The target is a deazaflavin-dependent nitroreductase from Alphaproteobacteria: MAQPLWAKEHVKRYRETGGADGHIWTGFDGKGKFPCLLLTTKGRVSRKARTTPLIYGKDKAAFIIIGSQGGLPKHPKWYLNLQENPNVQVQIKADVFNASARTADAAERRRLWPMMSAIYPPYQEYQKKAIDHREIPVVILTRA

The starting design is a 72-residue minibinder: MTLRELNRELNALYNMVADVPKFRRLAERAKRRNARLAARYGIESETEESRRLKAVIDAIKQRYREEGDYPF

Computed backbone of the complex, before any changes:
């Protein structure tokens, strides 16, 4: 399955401008201010790099992202990729760096989910949609 | 949710899905339905028909997300 065209265009503009266009996503209604990073993961089997724009939060030196997939019952492919290969590339504005990705444990999730839900309130509804299928993961990115 | 609030959601839906023609057409149909309800009942109305339209909007979003690798 391919990314939507608007997501591909978001990635392109983010890269071309060092995040000057794309670090703040305004949402589909044009009224939001959601900070985004670019996450690049590699599939072990596919050998294909996958770059995804994701809303992020900060927790000290770490960056926090959510594997919501809009509340769908299956995990996003980038999450499956980082479970197989936790070495990822991150771009935040003009800063491109390698990071180690891991899934937050239960205590970390209890602390970080409220922060991420405050940044992007639809995550609450997404968890309700997914509750009978999966727990939406909180992912912690630490600079390598 | 009022028909005014649904109009806002329909504009956001259109912006999300318009890159795929079948979903663009579904969003356009839902926008026309909301406009007809608003003309009939007033834009600040909340009716059973408006609640059913909200369900249609949510179904379109879900189908769109299921067909693609949805970010954010």
């Amino acid at each position: 399955m391919a990314q939507p065209l608007w997501a591909k265009e978001h990635v392109k503009r983010y890269r071309e401008t060092g995040g000057a266009d794309g670090h703040i996503w305004t949402g589909f209604d044009g009224k939001g201010k959601f900070p985004c990073l670019l996450l690049t993961t590699k599939g072990r089997v596919s050998r294909k790099a996958r770059t995804t724009p994701l809303i992020y939060g900060k927790d000290k030196a770490a960056f926090i992202i959510i594997g919501s997939q809009g509340g769908l019952p299956k995990h996003p492919k980038w999450y499956l990729n980082l479970q197989e290969n936790p070495n990822v590339q991150v771009q935040i504005k003009a800063d491109v760096f390698n990071a180690s990705a891991r899934t937050a444990d239960a205590a970390e999730r209890r602390r970080l989910w409220p922060m991420m839900s405050a940044i992007y309130p639809p995550y609450q509804e997404y968890q309700k949609k997914a509750i009978d299928h999966r727990e939406i993961p909180v992912v912690i990115l630490t600079r390598a | 949710m009022t028909l005014r609030e649904l109009n806002r959601e329909l504009n956001a839906l259109y912006n999300m899905v318009a890159d795929v023609p079948k979903f663009r057409r579904l969003a356009e149909r839902a926008k026309r339905r909301n406009a007809r309800l608003a003309a009939r009942y007033g834009i600040e109305s909340e009716t059973e028909e408006s609640r059913r339209l909200k369900a249609v909007i949510d179904a379109i979003k879900q189908r769109y997300r299921e067909e693609g690798d949805y970010p954010f």

The site combines the target's N-terminal segment, including Pro4 and Trp6, with a strand carrying Pro53 to Ile55 and loops around Phe28 and Leu72. Binder helices 1 and 3 lie against this surface, and the binder's tail, ending in Pro71 and Phe72, reaches the strand.

All structures and outcomes here come from computational prediction and assessment of the interface, not from measurement. Each variant makes its swaps in the working design, the best binder so far.

## Asn15 to Trp

Asn15, in helix 1, hydrogen-bonds to the backbone of target Phe28. With Trp there, the variant ranks worse. No reliable placement emerges, but a bulky indole probably cannot reproduce the small amide's bond.

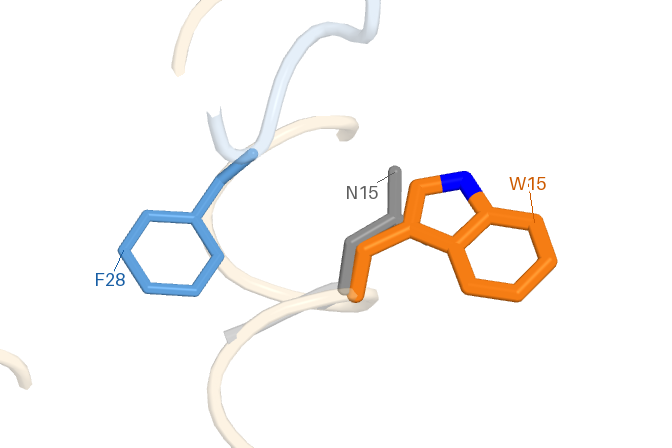
Asn15 (gray) to Trp (orange), overlaid on the working design's pose, with target Phe28 (blue). Each close-up shows one of several predicted models, with close polar atoms joined by dashes; the text counts only contacts that most of the models share.

## Pro71 to Met

Pro71 rests against target Pro4, Trp6, Ala7 and Pro53. The predicted effect of Met is negative. Its contacts are uncertain, though a flexible side chain may fit less well than the compact ring that stiffens the tail.

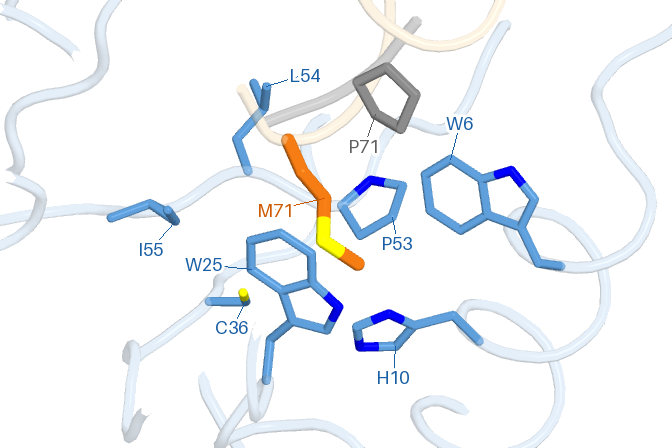
Pro71 to Met, with target Trp6, His10, Trp25, Cys36 and Pro53 to Ile55.

## Arg65 to Pro

Arg65, in helix 3, touches target Gly70 and Leu72, hydrogen-bonds to Tyr126 and sits near the like charge of Lys129. Predicted affinity decreases with Pro. Lacking a backbone NH and any long reach, proline likely disturbs both the helix and its packing.

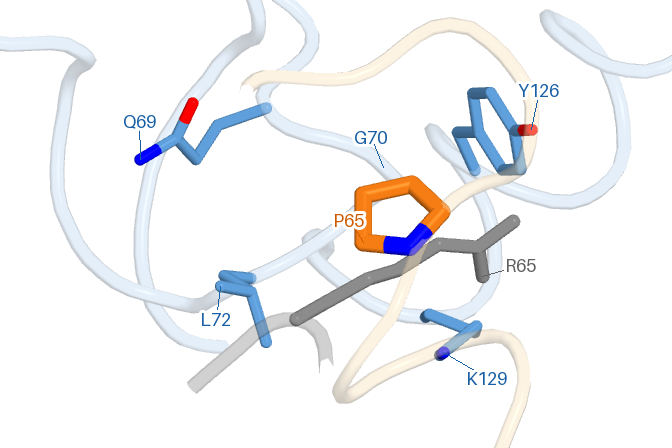
Arg65 to Pro, overlaid on the working design's pose, near target Gly70, Leu72, Tyr126 and Lys129.

## Gln62 to Glu, Tyr64 to Met

In helix 3, Gln62 grazes target Leu72 and Lys129, while Tyr64 leans on target Pro4 and hydrogen-bonds to Trp6. Swapping them for Glu and Met gives a variant that ranks worse, with no dependable pose. Losing the tyrosine's bond is a plausible cause, but neither swap is tested alone.

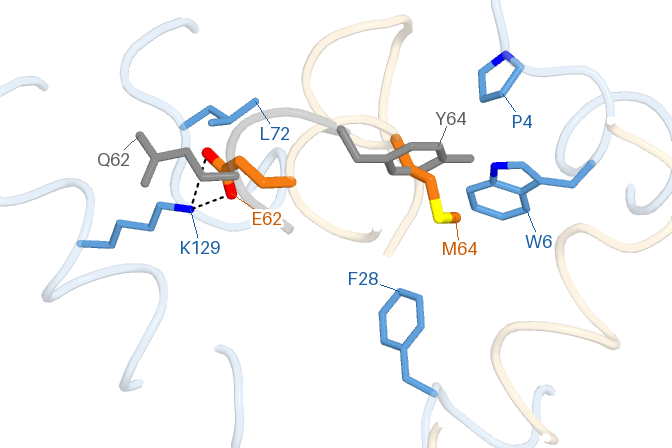
Gln62 to Glu and Tyr64 to Met, with target Pro4, Trp6, Phe28, Leu72 and Lys129.

## Met16 to Tyr, Asp69 to Asn

Met16, in helix 1, touches target Phe28 and bonds through its backbone to Trp6. In the tail, Asp69 pairs backbones with target Ala2, touches Gln3 and forms a salt bridge with Arg50. Together, Tyr and Asn have a negative predicted effect. Neutral Asn cannot keep the salt bridge, although the bulkier Tyr could also be responsible.

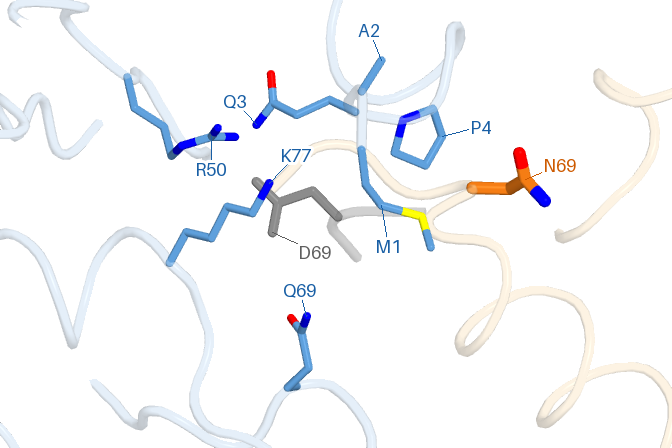
Asp69 to Asn, overlaid on the working design's pose, near target Met1 to Pro4 and Arg50.

## Ala12 to Leu, Asn15 to Ser

Ala12 sits against target Phe28 and Asp29, one helical turn from binder Asn15 and its bond to the same loop. With Leu and Ser, predicted affinity decreases. The geometry is unresolved: Leu may crowd the loop, or Ser may fall short of it.

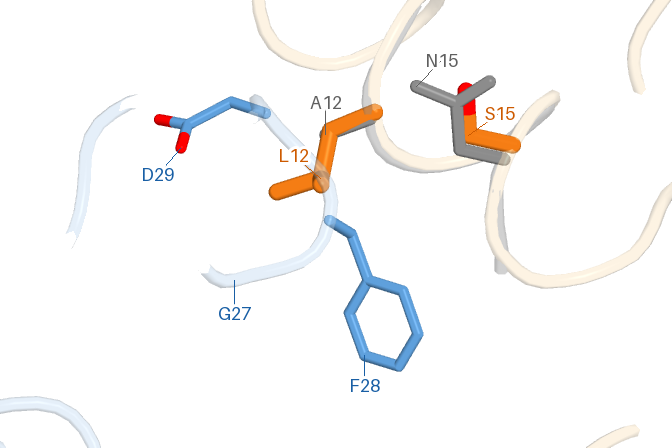
Ala12 to Leu and Asn15 to Ser, overlaid on the working design's pose, beside target Gly27, Phe28 and Asp29.

## Asp19 to Tyr, Glu67 to Leu

Loop residue Asp19 touches target Leu5 and hydrogen-bonds to its backbone, while Glu67 in helix 3 only brushes target Met1. The variant carrying Tyr and Leu ranks worse and cannot be placed with confidence. Asp19 has more contact to lose, but this pair cannot assign blame.

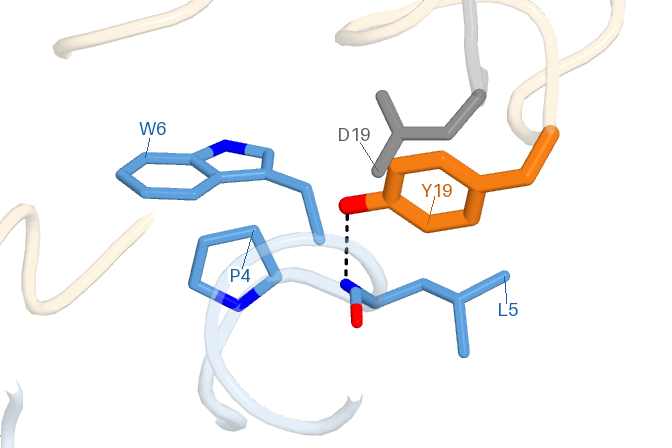
Asp19 to Tyr, with target Pro4, Leu5 and Trp6.

## Asn15 to Lys, Arg65 to Glu

These swaps replace the amide bonded to target Phe28 and reverse the charge beside target Lys129. The predicted effect is negative. Any attraction between Glu and that lysine may be outweighed by lost hydrogen bonds or packing at either position.

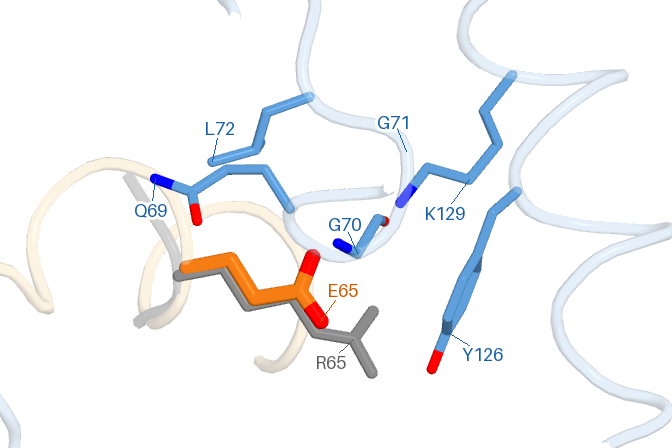
Arg65 to Glu, overlaid on the working design's pose, near target Gly70, Leu72, Tyr126 and Lys129.

## Asp19 to Tyr

Asp19, the partner of target Leu5, now changes alone. Predicted affinity decreases, so this swap is unfavorable even without Leu at binder position 67. The large ring presumably cannot meet the target backbone as the short carboxylate does.

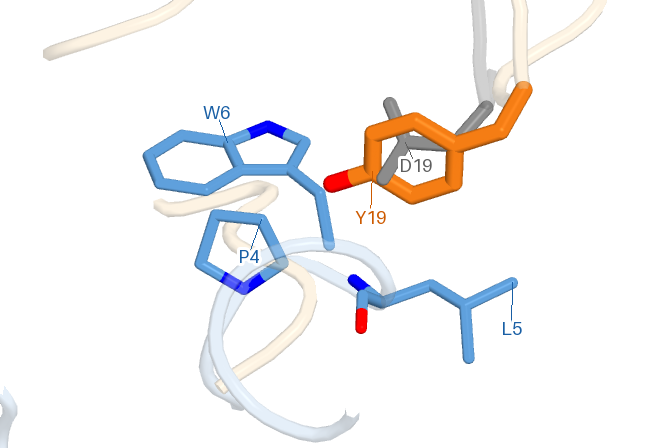
Asp19 to Tyr, overlaid on the working design's pose, beside target Pro4, Leu5 and Trp6.

## Arg65 to Tyr, Tyr70 to Thr

Arg65 lies against target Gly70, Leu72 and Tyr126, and the tail's Tyr70 against target Trp6, Phe28, Gln69 and Gly70. With Tyr at 65 and Thr at 70, the variant ranks better and becomes the working design.

Tyr65 covers target Gln69, Gly70 and Leu72 but lacks arginine's bond to Tyr126. The smaller Thr70 meets target Pro4 and Trp6. Binder Asp19 stops packing against target Leu5 while keeping its hydrogen bond. The gain may come from removing a positive charge near target Lys129 while retaining an aromatic ring on the Gln69 loop, though neither swap can be credited separately.

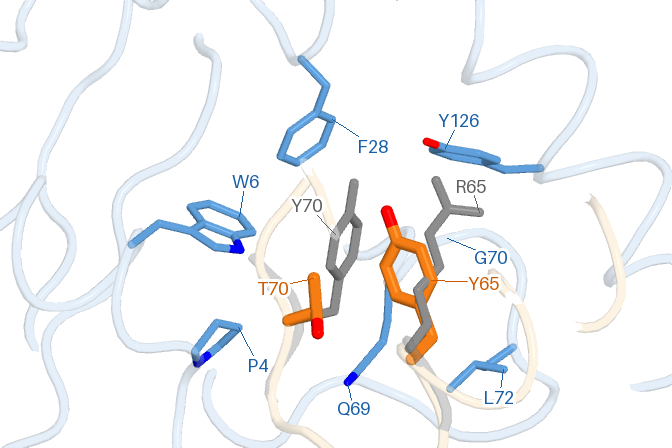
Arg65 to Tyr and Tyr70 to Thr, with target Pro4, Trp6, Phe28, Gln69, Gly70, Leu72 and Tyr126.

## Asp19 to Glu

Glu keeps the charge of Asp19, still bonded to the backbone of target Leu5, and adds one methylene. Predicted affinity decreases sharply, and no trustworthy pose remains. Taken with the Tyr result, this suggests that the bond depends on side-chain length.

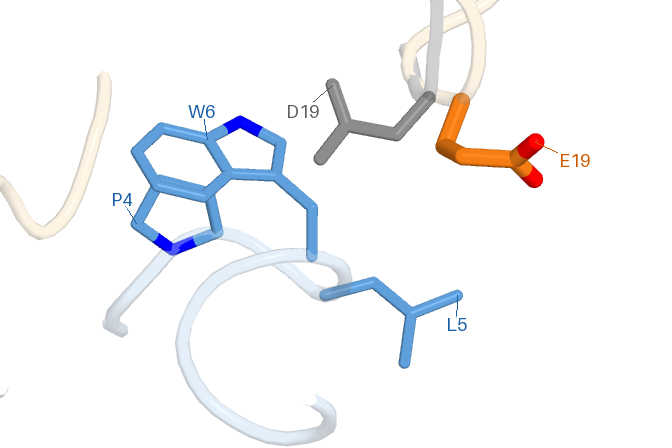
Asp19 to Glu, overlaid on the working design's pose, beside target Pro4, Leu5 and Trp6.

## Glu66 to Gln

Glu66, in helix 3, rests on target Leu72. Its neutral counterpart Gln ranks far worse. That contact does not explain the result, since Gln could pack similarly.

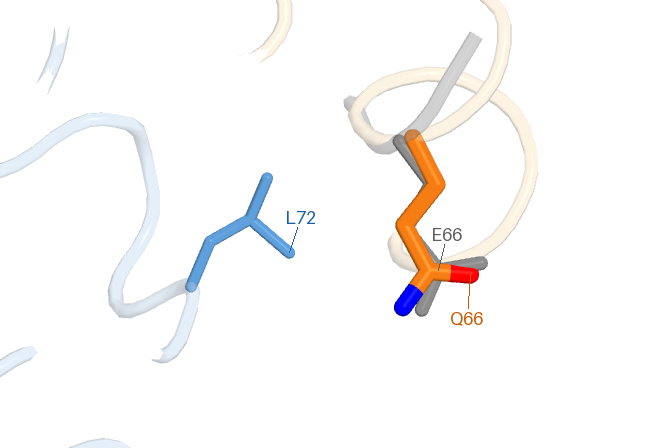
Glu66 to Gln, overlaid on the working design's pose, beside target Leu72.

## Pro71 to Trp

This swap puts the largest side chain where Pro71 meets target Pro4, Trp6, Ala7 and Pro53. The predicted effect is strongly negative, and the new contacts are uncertain. As with Met, the likely cost is extra bulk and a less constrained tail.

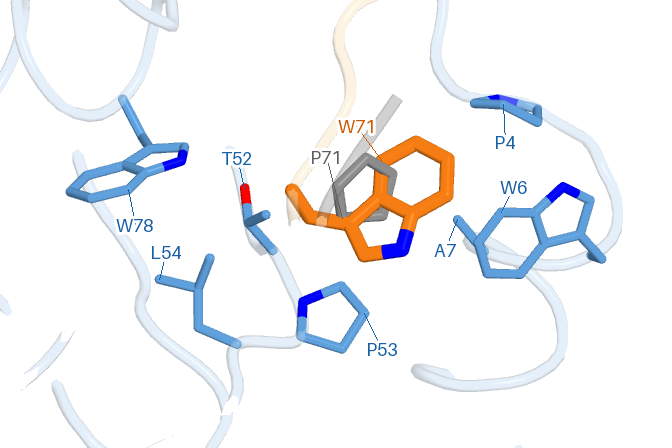
Pro71 to Trp, with target Pro4, Trp6, Ala7, Thr52 to Leu54 and Trp78.

## Ala27 to Val, Lys31 to Met

Both binder residues belong to helix 2 and have no consistent contact with the target. With Val and Met, the variant ranks far worse. Interface contacts offer no explanation, although a change in the binder's own fold is possible.

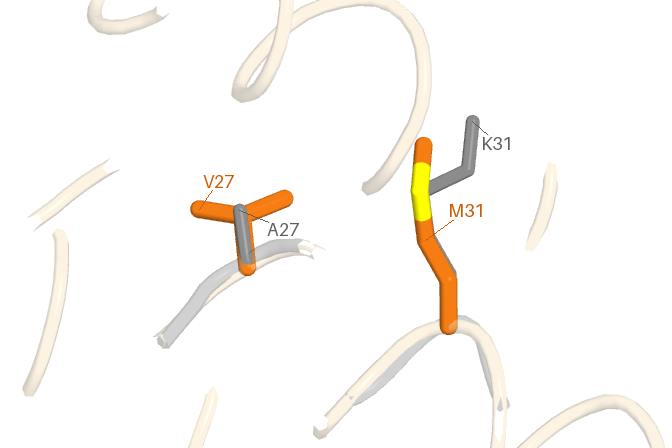
Ala27 to Val and Lys31 to Met, overlaid on the working design's pose, with no target residue close enough to draw.

## Ala39 to Glu

Ala39, also in helix 2, has no steady target partner. Glu brings a large decrease in predicted affinity, again unexplained by contacts.

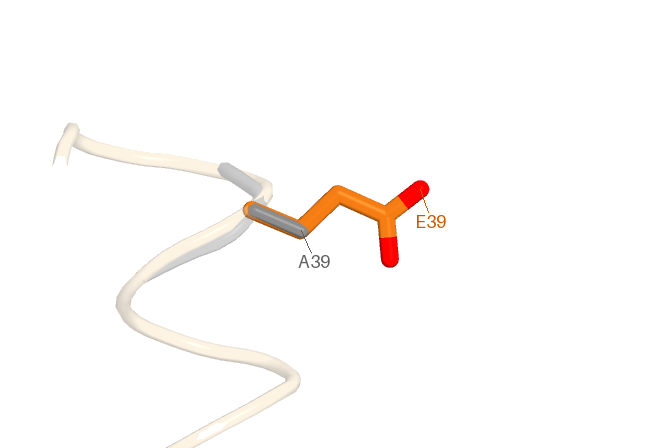
Ala39 to Glu, overlaid on the working design's pose, with no target residue nearby.

## Asn15 to Ile

Ile replaces the amide bonded to the backbone of target Phe28 with a hydrocarbon of similar size. The predicted effect is strongly negative. Its side chain cannot hydrogen-bond, and the Trp, Ser and Lys variants are also consistent with a need for asparagine's particular geometry.

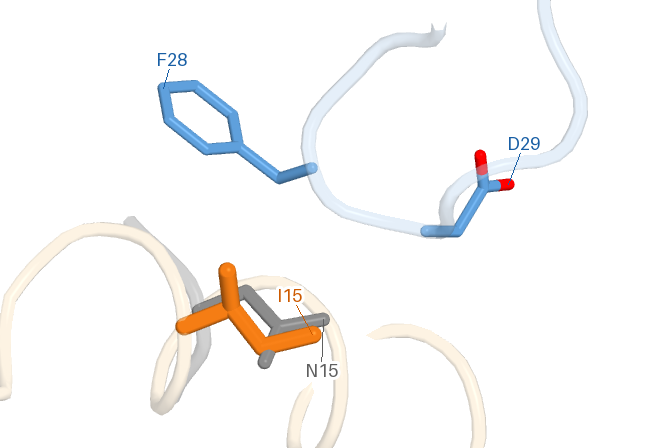
Asn15 to Ile, with target Phe28 and Asp29.

## Gly68 to Phe

Gly68, in the loop after helix 3, only skims target Met1, Ala2 and Gln69. With Phe, predicted affinity increases greatly, and the swap joins the working design.

The new ring lies on target Pro4, which binder Pro71 no longer packs against. Binder Tyr65 gains a hydrogen bond to target Tyr126, Asp69 now touches target Met1, and Phe72 regains contact with target His10. Aromatic rings pair well with proline, so the gain probably reflects this nonpolar contact together with a resettling of the tail.

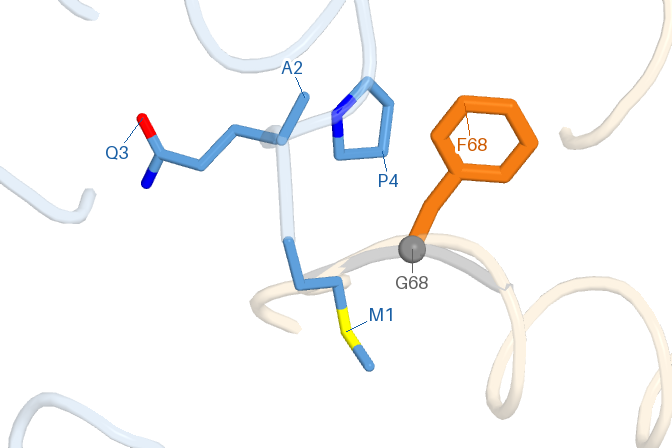
Gly68 to Phe, with target Met1, Ala2, Gln3 and Pro4.

## What the target favors

The best design carries Arg65 to Tyr, Gly68 to Phe and Tyr70 to Thr, and ranks far better than the start, with a confidently predicted interface: MTLRELNRELNALYNMVADVPKFRRLAERAKRRNARLAARYGIESETEESRRLKAVIDAIKQRYYEEFDTPF

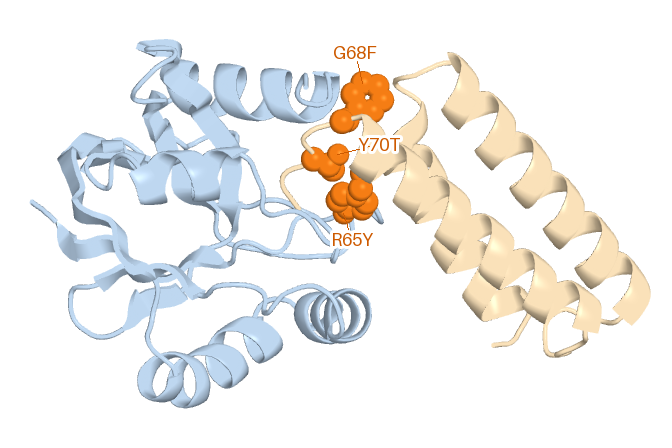
The final complex, with the target pale blue, the binder pale orange and the side chains that differ from the start as orange spheres.

The predictions favor a binder that surrounds target Pro4 and Trp6 with aromatic Tyr64 and Phe68 and compact Thr70 and Pro71. Neutral, aromatic Tyr65, favored jointly with Thr70, covers the target's Gln69 to Leu72 loop. Binder Asp69 supplies an acid for target Arg50. Binder Phe72, never varied, fills a largely hydrophobic pocket that includes target Trp6, Trp25, Phe28 and Pro53 to Ile55.

Along helix 1 and the following loop, the predictions favor short polar side chains, Asn15 and Asp19, that bond to the target backbone, while Ala12 and Met16 lie against target Phe28. They disfavor longer or nonpolar replacements for those polar residues, bulk at position 71, proline at 65 and neutral Gln at 66. Even the swaps tried in helix 2 rank far worse, so a position without target contacts should not be assumed free to change.